# A helical minibinder against ribosomal protein eL22z

The binder covers a patch of the eukaryotic large ribosomal subunit protein eL22z where aromatic and aliphatic side chains, mostly from loops, lie among charged and polar ones. The structures and binding effects described here are computed estimates and would need to be confirmed by experiment.

Target sequence: MSRGGAAVAKGKKKGVSFTIDCSKPVDDKIMEIASLEKFLQERIKVGGKAGALGDSVTITREKSKITVTADGQFSKRYLKYLTKKYLKKHNVRDWLRVIAANKDRNLYELRYFNIAENEGEEED

Starting binder, 73 residues: SREEVVRELHRRLKEMIRRGAPSREISRFYRRVERELREVSEREEPPPARLRLLRIVIERLIEYLERREAAAQ

This is the structural model for those sequences.
Amino acid sequence: MSRGGAAVAKGKKKGVSFTIDCSKPVDDKIMEIASLEKFLQERIKVGGKAGALGDSVTITREKSKITVTADGQFSKRYLKYLTKKYLKKHNVRDWLRVIAANKDRNLYELRYFNIAENEGEEED
Amino acid sequence: SREEVVRELHRRLKEMIRRGAPSREISRFYRRVERELREVSEREEPPPARLRLLRIVIERLIEYLERREAAAQ
């Protein structure tokens, strides 16, 4: 029975990871994935200071997906908020939506505006 | 300027969607957008991303509206 000597090894991992899948707009060449990556590096606040990620926040990119991994206070809603600001800054917010994926609680997708195509009114 | 034209085209599309413009009217607007893309190509300029985006959105909208109108028959 294991108990002592490993307080750091109590199986506590305080990291959370959230991913934004930008495949559609990137494949259609209306968005550059590096541009969003840079925006997030510059705008994510750690300790009240934007752009000072240090070891607390890691941003990685795989093809057209960006994953933000944080070991401190960082929420999925905060990532959505920043992504919406990025879309607004680039004047595409009206046509691109940040949608939570059904199967993955840690995944957002960028999808084009969809006028009630699948659920009558609208899918936000 | 081209930027101003593209901004106005986006505004017009938003307005047409808000008032429920029929697919026929959206299709006429599509031809206007295609004309702008052709002009950019004739000048050997890369098309602005927002103009490319506008075409993508309109094409999806027309497809949706035509399916809906056909189903209503």

Helix 1 of the binder lies against target Asp94, Trp95, Phe113 and Ile115. Helix 3 runs from target Asp28, Lys29 and Ile30, past Asn91, Val92, Trp95 and Tyr112, to Ile115 and Ala116. Every mutation is in the binder, and each mutant is made from, and compared with, the best design so far.

## 1. I17W/R52Y

With I17W/R52Y, predicted affinity decreases sharply. Binder Ile17 originally rests against target Trp95, Phe113 and Ile115, and Arg52 against target Lys29 and Ile30. The mutant has no reliable modelled placement. The large indole at 17 may crowd its site, but the two mutations cannot be separated.

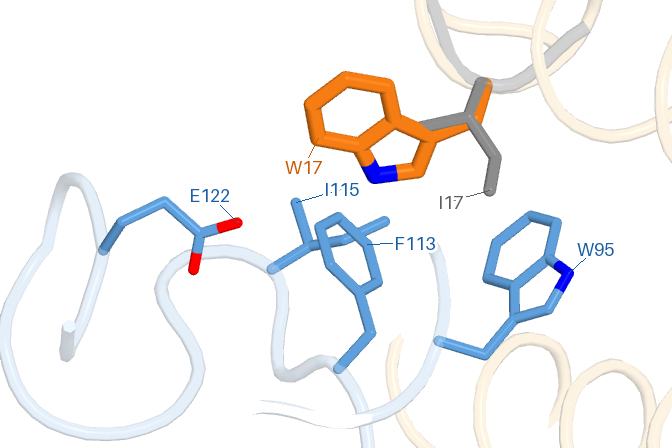
I17W, overlaid on the earlier pose, with the old side chain gray, the new one orange, and target Trp95, Phe113 and Ile115 blue. Throughout, dashed lines are the polar contacts of just the one model drawn; some don't hold up in repeat predictions, and the text doesn't count them.

## 2. K14L/R60A

K14L/R60A is predicted to weaken binding. Leucine cannot reproduce the salt bridge from binder Lys14 to target Asp94, and alanine lacks the reach of Arg60 toward target Tyr112. Either loss could matter, but the mutant's docking is too uncertain to tell.

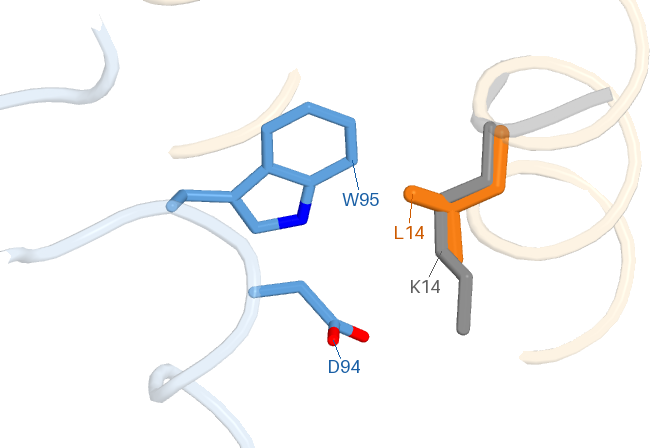
K14L beside target Asp94 and Trp95.

## 3. E44G/V57I

The modelled interaction gets stronger with E44G/V57I. Binder Val57 touches target Trp95, whereas isoleucine, one carbon larger, also reaches Tyr112. Fuller nonpolar packing is the likely benefit, although loop position 44, which makes no lasting target contact, may contribute. Both mutations are carried forward.

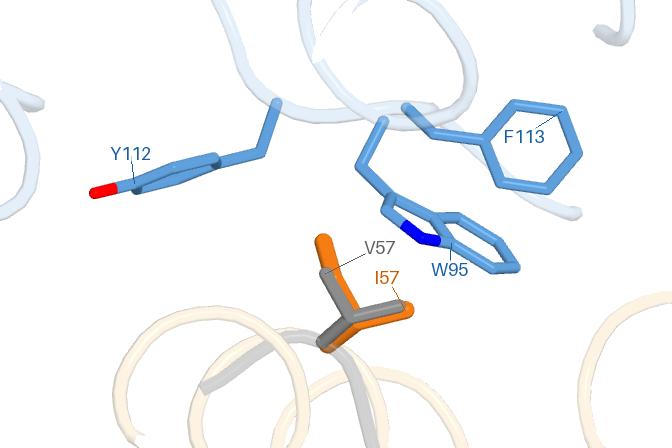
V57I among target Trp95, Tyr112 and Phe113.

## 4. K14Y/I57F

The K14Y/I57F mutant is far inferior by the score. It gives up the lysine that pairs with target Asp94 and puts a rigid ring where binder Ile57 meets target Trp95 and Tyr112. Lost charge and crowding are both plausible causes, though no dependable pose emerges.

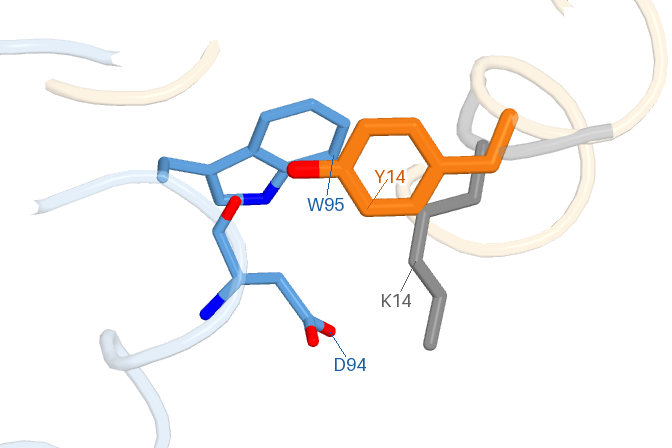
K14Y, overlaid on the earlier pose, near target Asp94 and Trp95.

## 5. H10N

H10N is predicted to bind more tightly. Binder His10 forms a hydrogen bond to target Trp95; asparagine keeps it, adds another to Asp94, and packs against Trp95. Its compact amide, both donor and acceptor, appears well matched to these neighbours. Binder Leu54 also reaches Trp95, while Arg52 leaves target Lys29. This becomes the best design so far.

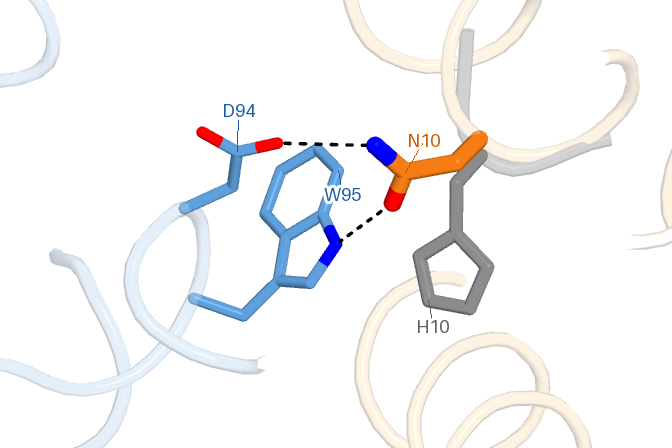
H10N next to target Asp94 and Trp95.

## 6. I17L/Y64I

Predicted affinity falls steeply for I17L/Y64I. Binder Leu17 keeps target Trp95 but loses Phe113, suggesting that branching matters as well as size. Position 64 still touches target Ile115. Binder Arg68 gains a hydrogen bond to that residue's backbone, while Arg50 loses its bond to target Asn91. Neither mutation can be blamed alone.

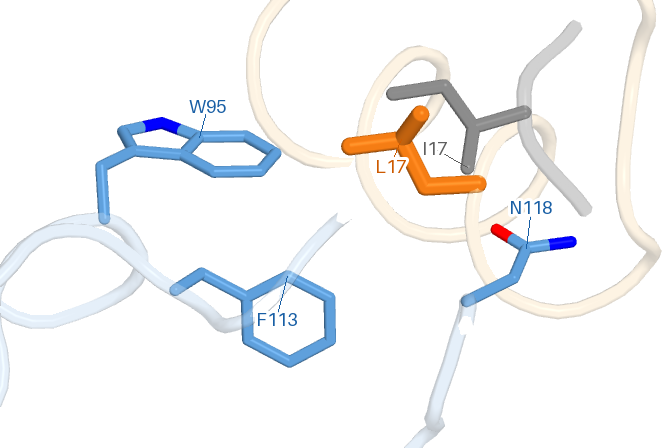
I17L with target Trp95, Phe113 and Asn118.

## 7. L53W/I56V

L53W/I56V makes the modelled interaction much weaker. Binder Leu53 sits among target Ile30, Val92, Trp95 and Tyr112; tryptophan gains Asn91 but loses both aromatics, and the shorter Val56 also loses Tyr112. The hydrogen bonds of binder Asn10 and Arg50 disappear. A new salt bridge from binder Arg60 to target Asp28 apparently cannot offset the disrupted centre.

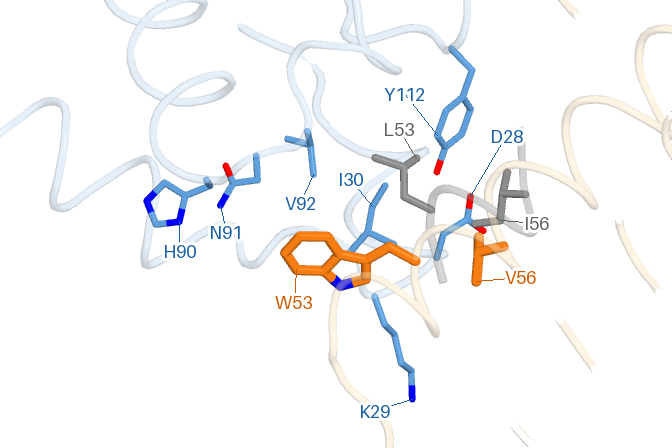
L53W/I56V near target Asp28, Ile30, Asn91, Val92 and Tyr112.

## 8. A49G

A49G leaves predicted affinity essentially unchanged. Binder Ala49 only grazes target Ile30, and glycine brushes Lys29 and Ile30 just as lightly, so the methyl group seems to contribute little. Alanine stays.

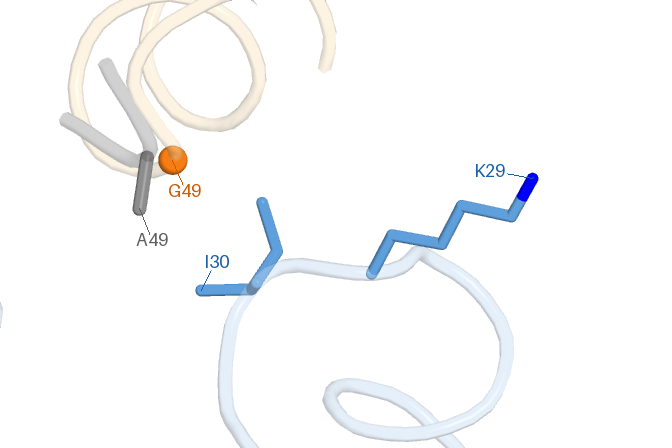
A49G beside target Lys29 and Ile30.

## 9. K14Y

On its own, K14Y is predicted to bind more weakly. Tyrosine lies against target Trp95 and Phe113 but forfeits the salt bridge to Asp94. The charge pair seems worth more than the aromatic contact, even with new hydrogen bonds from binder Arg18 and Arg52 to the target backbone. Mutant 4's larger decline hints that Phe57 added a penalty, though that mutant also lacked Asn10.

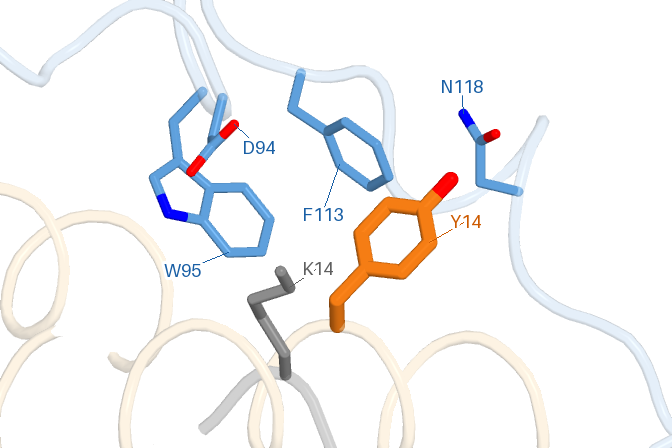
K14Y with target Asp94, Trp95 and Phe113.

## 10. I57Q

I57Q is predicted to weaken binding greatly. The mutant cannot be placed with confidence, but glutamine would bring a polar amide to where binder Ile57 meets target Trp95 and Tyr112. Burying that group without hydrogen-bond partners would probably be costly.

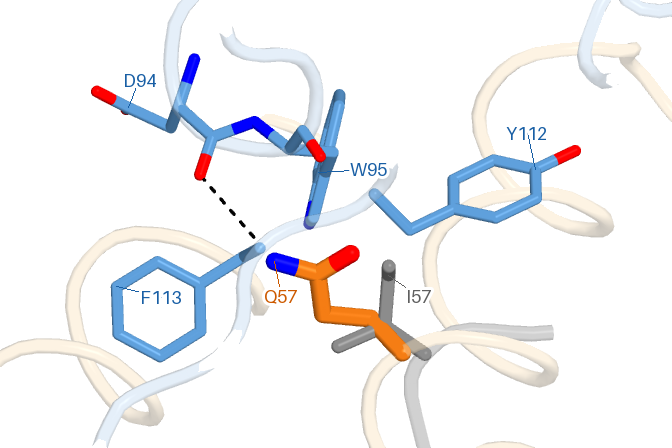
I57Q near target Trp95, Tyr112 and Phe113.

## 11. R50H/L54W

By the score, R50H/L54W is greatly inferior. Binder Arg50 lies along target Asn91 and hydrogen-bonds to its backbone; the shorter histidine merely skims target His90 and Val92. Binder Trp54 contacts target Trp95, as leucine did. The lost bond is a plausible cause, but the added bulk may share responsibility.

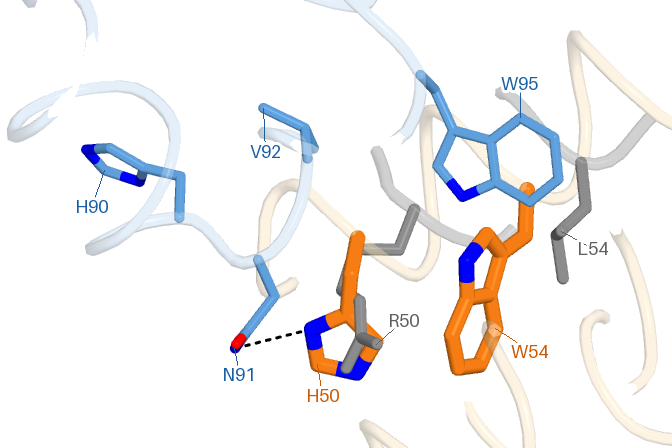
R50H/L54W with target His90, Asn91, Val92 and Trp95.

## 12. R7E/R24E

Predicted affinity increases with R7E/R24E. Neither position, in binder helices 1 and 2, holds a steady target contact before or after, so direct contacts do not explain the gain. A more negative binder may suit this lysine-rich target. Elsewhere, binder Arg52 regains target Lys29, and Arg60 no longer sits near the like charge of target Lys24. Both mutations are kept.

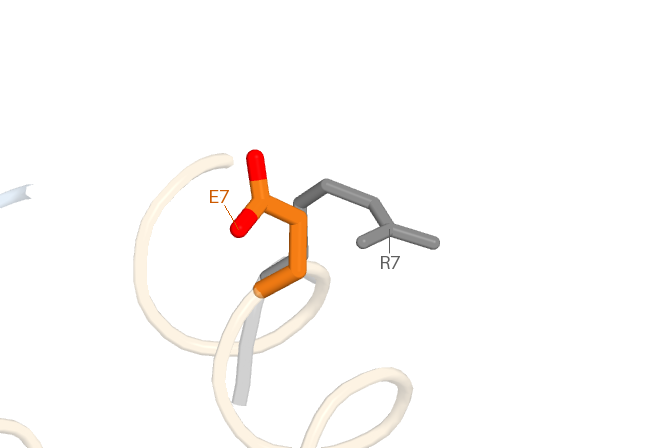
R7E, with no target residue close enough to draw.

## 13. V6I

V6I makes no appreciable difference to the modelled interaction. Neither side chain at this helix 1 position engages the target, so the extra carbon presumably finds nothing there to pack against. Valine is retained.

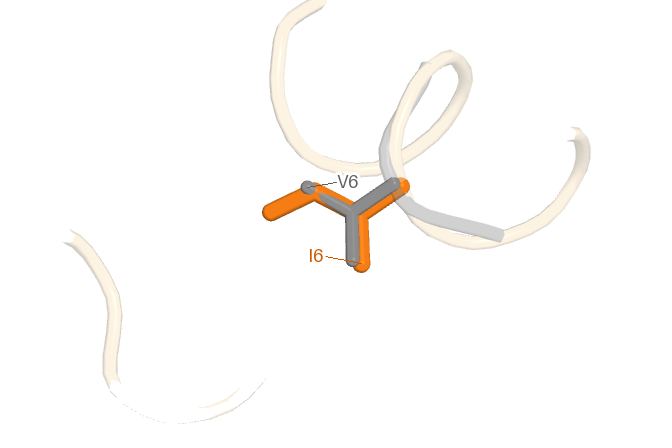
V6I, with no target residue within drawing range.

## 14. P47I

The P47I mutant scores about level with the best design so far. Removing proline may loosen this binder loop, but neither residue makes a persistent target contact. The mutation is not adopted.

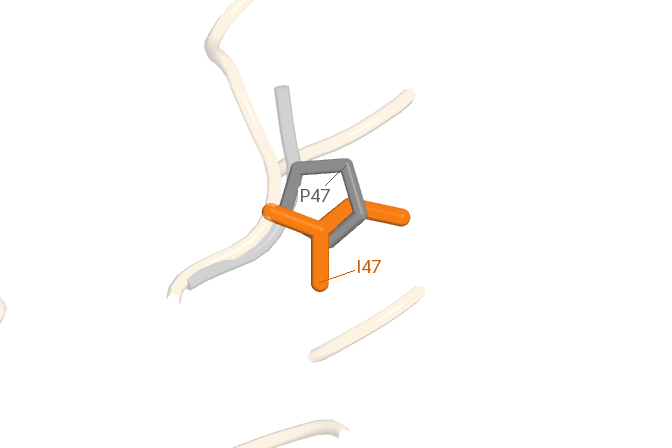
P47I, with no target residue near enough to show.

## 15. L53H

L53H is predicted to bind far more weakly. Of leucine's four target partners, histidine keeps only Ile30, losing Val92, Trp95 and Tyr112. The binder shifts, breaking its hydrogen bonds from Asn10 to target Trp95 and from Arg50 to target Asn91, although Arg60 pairs with target Asp28. Together with mutant 7, this suggests a hollow that suits a flexible aliphatic side chain better than a ring.

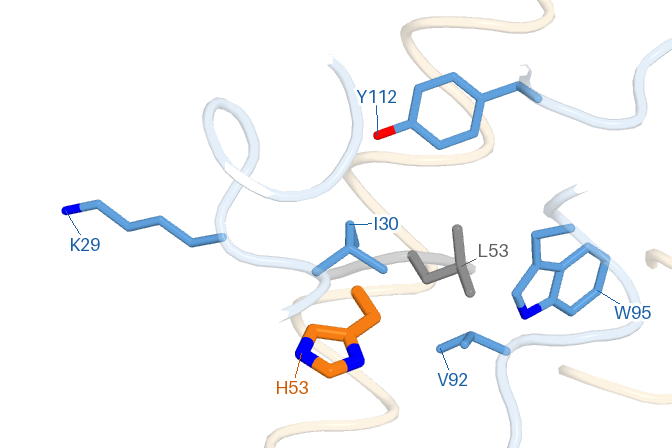
L53H among target Ile30, Val92, Trp95 and Tyr112.

## 16. V6I/A49G

Combining V6I and A49G leaves predicted binding much as it was. Binder Ile6 remains clear of the target, Gly49 weakens alanine's contact with target Ile30, and Arg52 nears the like charge of target Lys29. Neutral separately, the mutations are neutral together, and neither is kept.

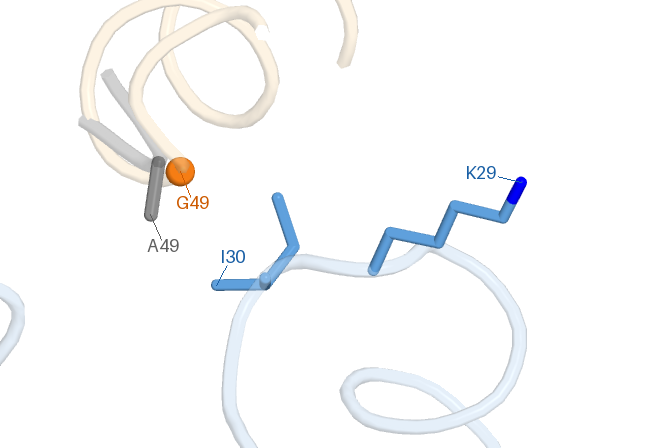
A49G near target Lys29 and Ile30.

## 17. R50M/R52G

The modelled interaction gets far weaker with R50M/R52G. Methionine at 50 packs against target Asn91 and Trp95 but cannot donate arginine's hydrogen bond. Glycine at 52 loses target Lys29 and may destabilize helix 3, while binder Leu53 loses target Ile30. As in mutant 11, a second mutation obscures how much Arg50 itself matters.

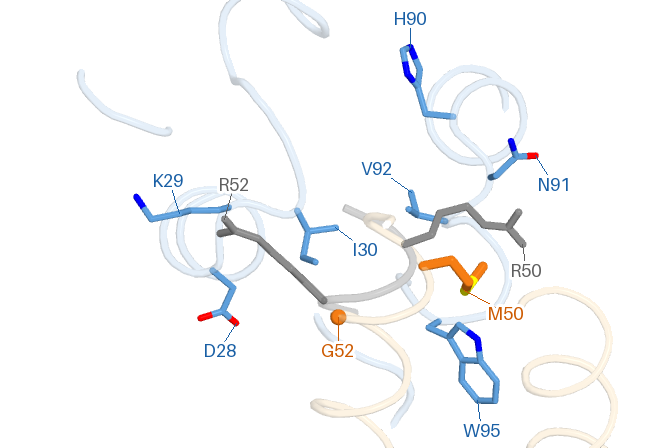
R50M/R52G with target Lys29, Ile30, Asn91 and Trp95.

## 18. M16L

Predicted affinity holds roughly steady with M16L. Both residues are nonpolar and comfortable in a helix, and neither settles against the target, which probably explains the tolerance. Methionine remains.

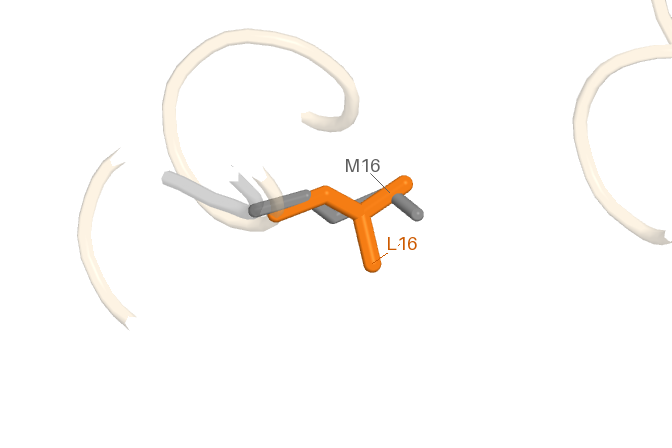
M16L, with no target residue close enough to appear.

## The resulting design and its binding site

The best design overall is mutant 12, carrying R7E/H10N/R24E/E44G/V57I. It is predicted to bind much more tightly than the starting design, and its interface is modelled with confidence.

Final sequence: SREEVVEELNRRLKEMIRRGAPSEEISRFYRRVERELREVSERGEPPPARLRLLRIIIERLIEYLERREAAAQ

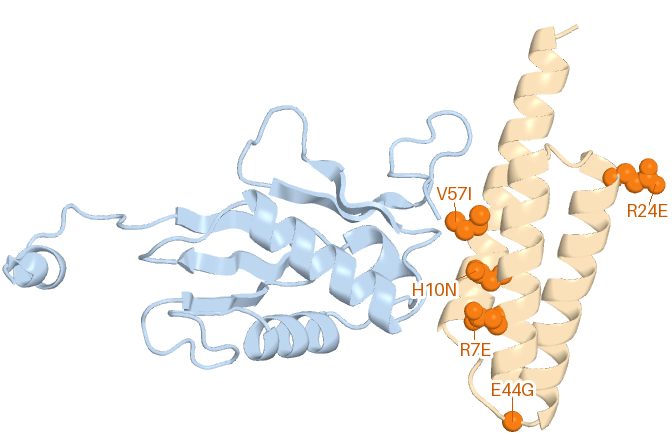
The final complex, with the target pale blue, the binder pale orange, and side chains that differ from the start as orange spheres.

The predictions favor aliphatic packing around target Trp95 and Tyr112. Binder Leu53 and Ile57 touch both, supported by Leu13, Ile17 and Leu54 on Trp95 and by Ile56 and Arg60 on Tyr112. Binder Leu61 and Tyr64 extend the interface to target Ile115.

Around this centre, the models prefer specific polar partners: a small amide at binder position 10 for target Asp94 and Trp95, a positive charge at 14 for Asp94 and, less certainly, arginine at 50 for the Asn91 backbone. Glutamates at 7 and 24 help as a pair, while positions 6, 16, 47 and 49 tolerate the replacements tried.

The predictions argue against polar side chains at 53 and 57 and against trading the Lys14 salt bridge for nonpolar contact. Bulky aromatics at 17, 53, 54 and 57 also look unfavorable, although each was tested only alongside another mutation.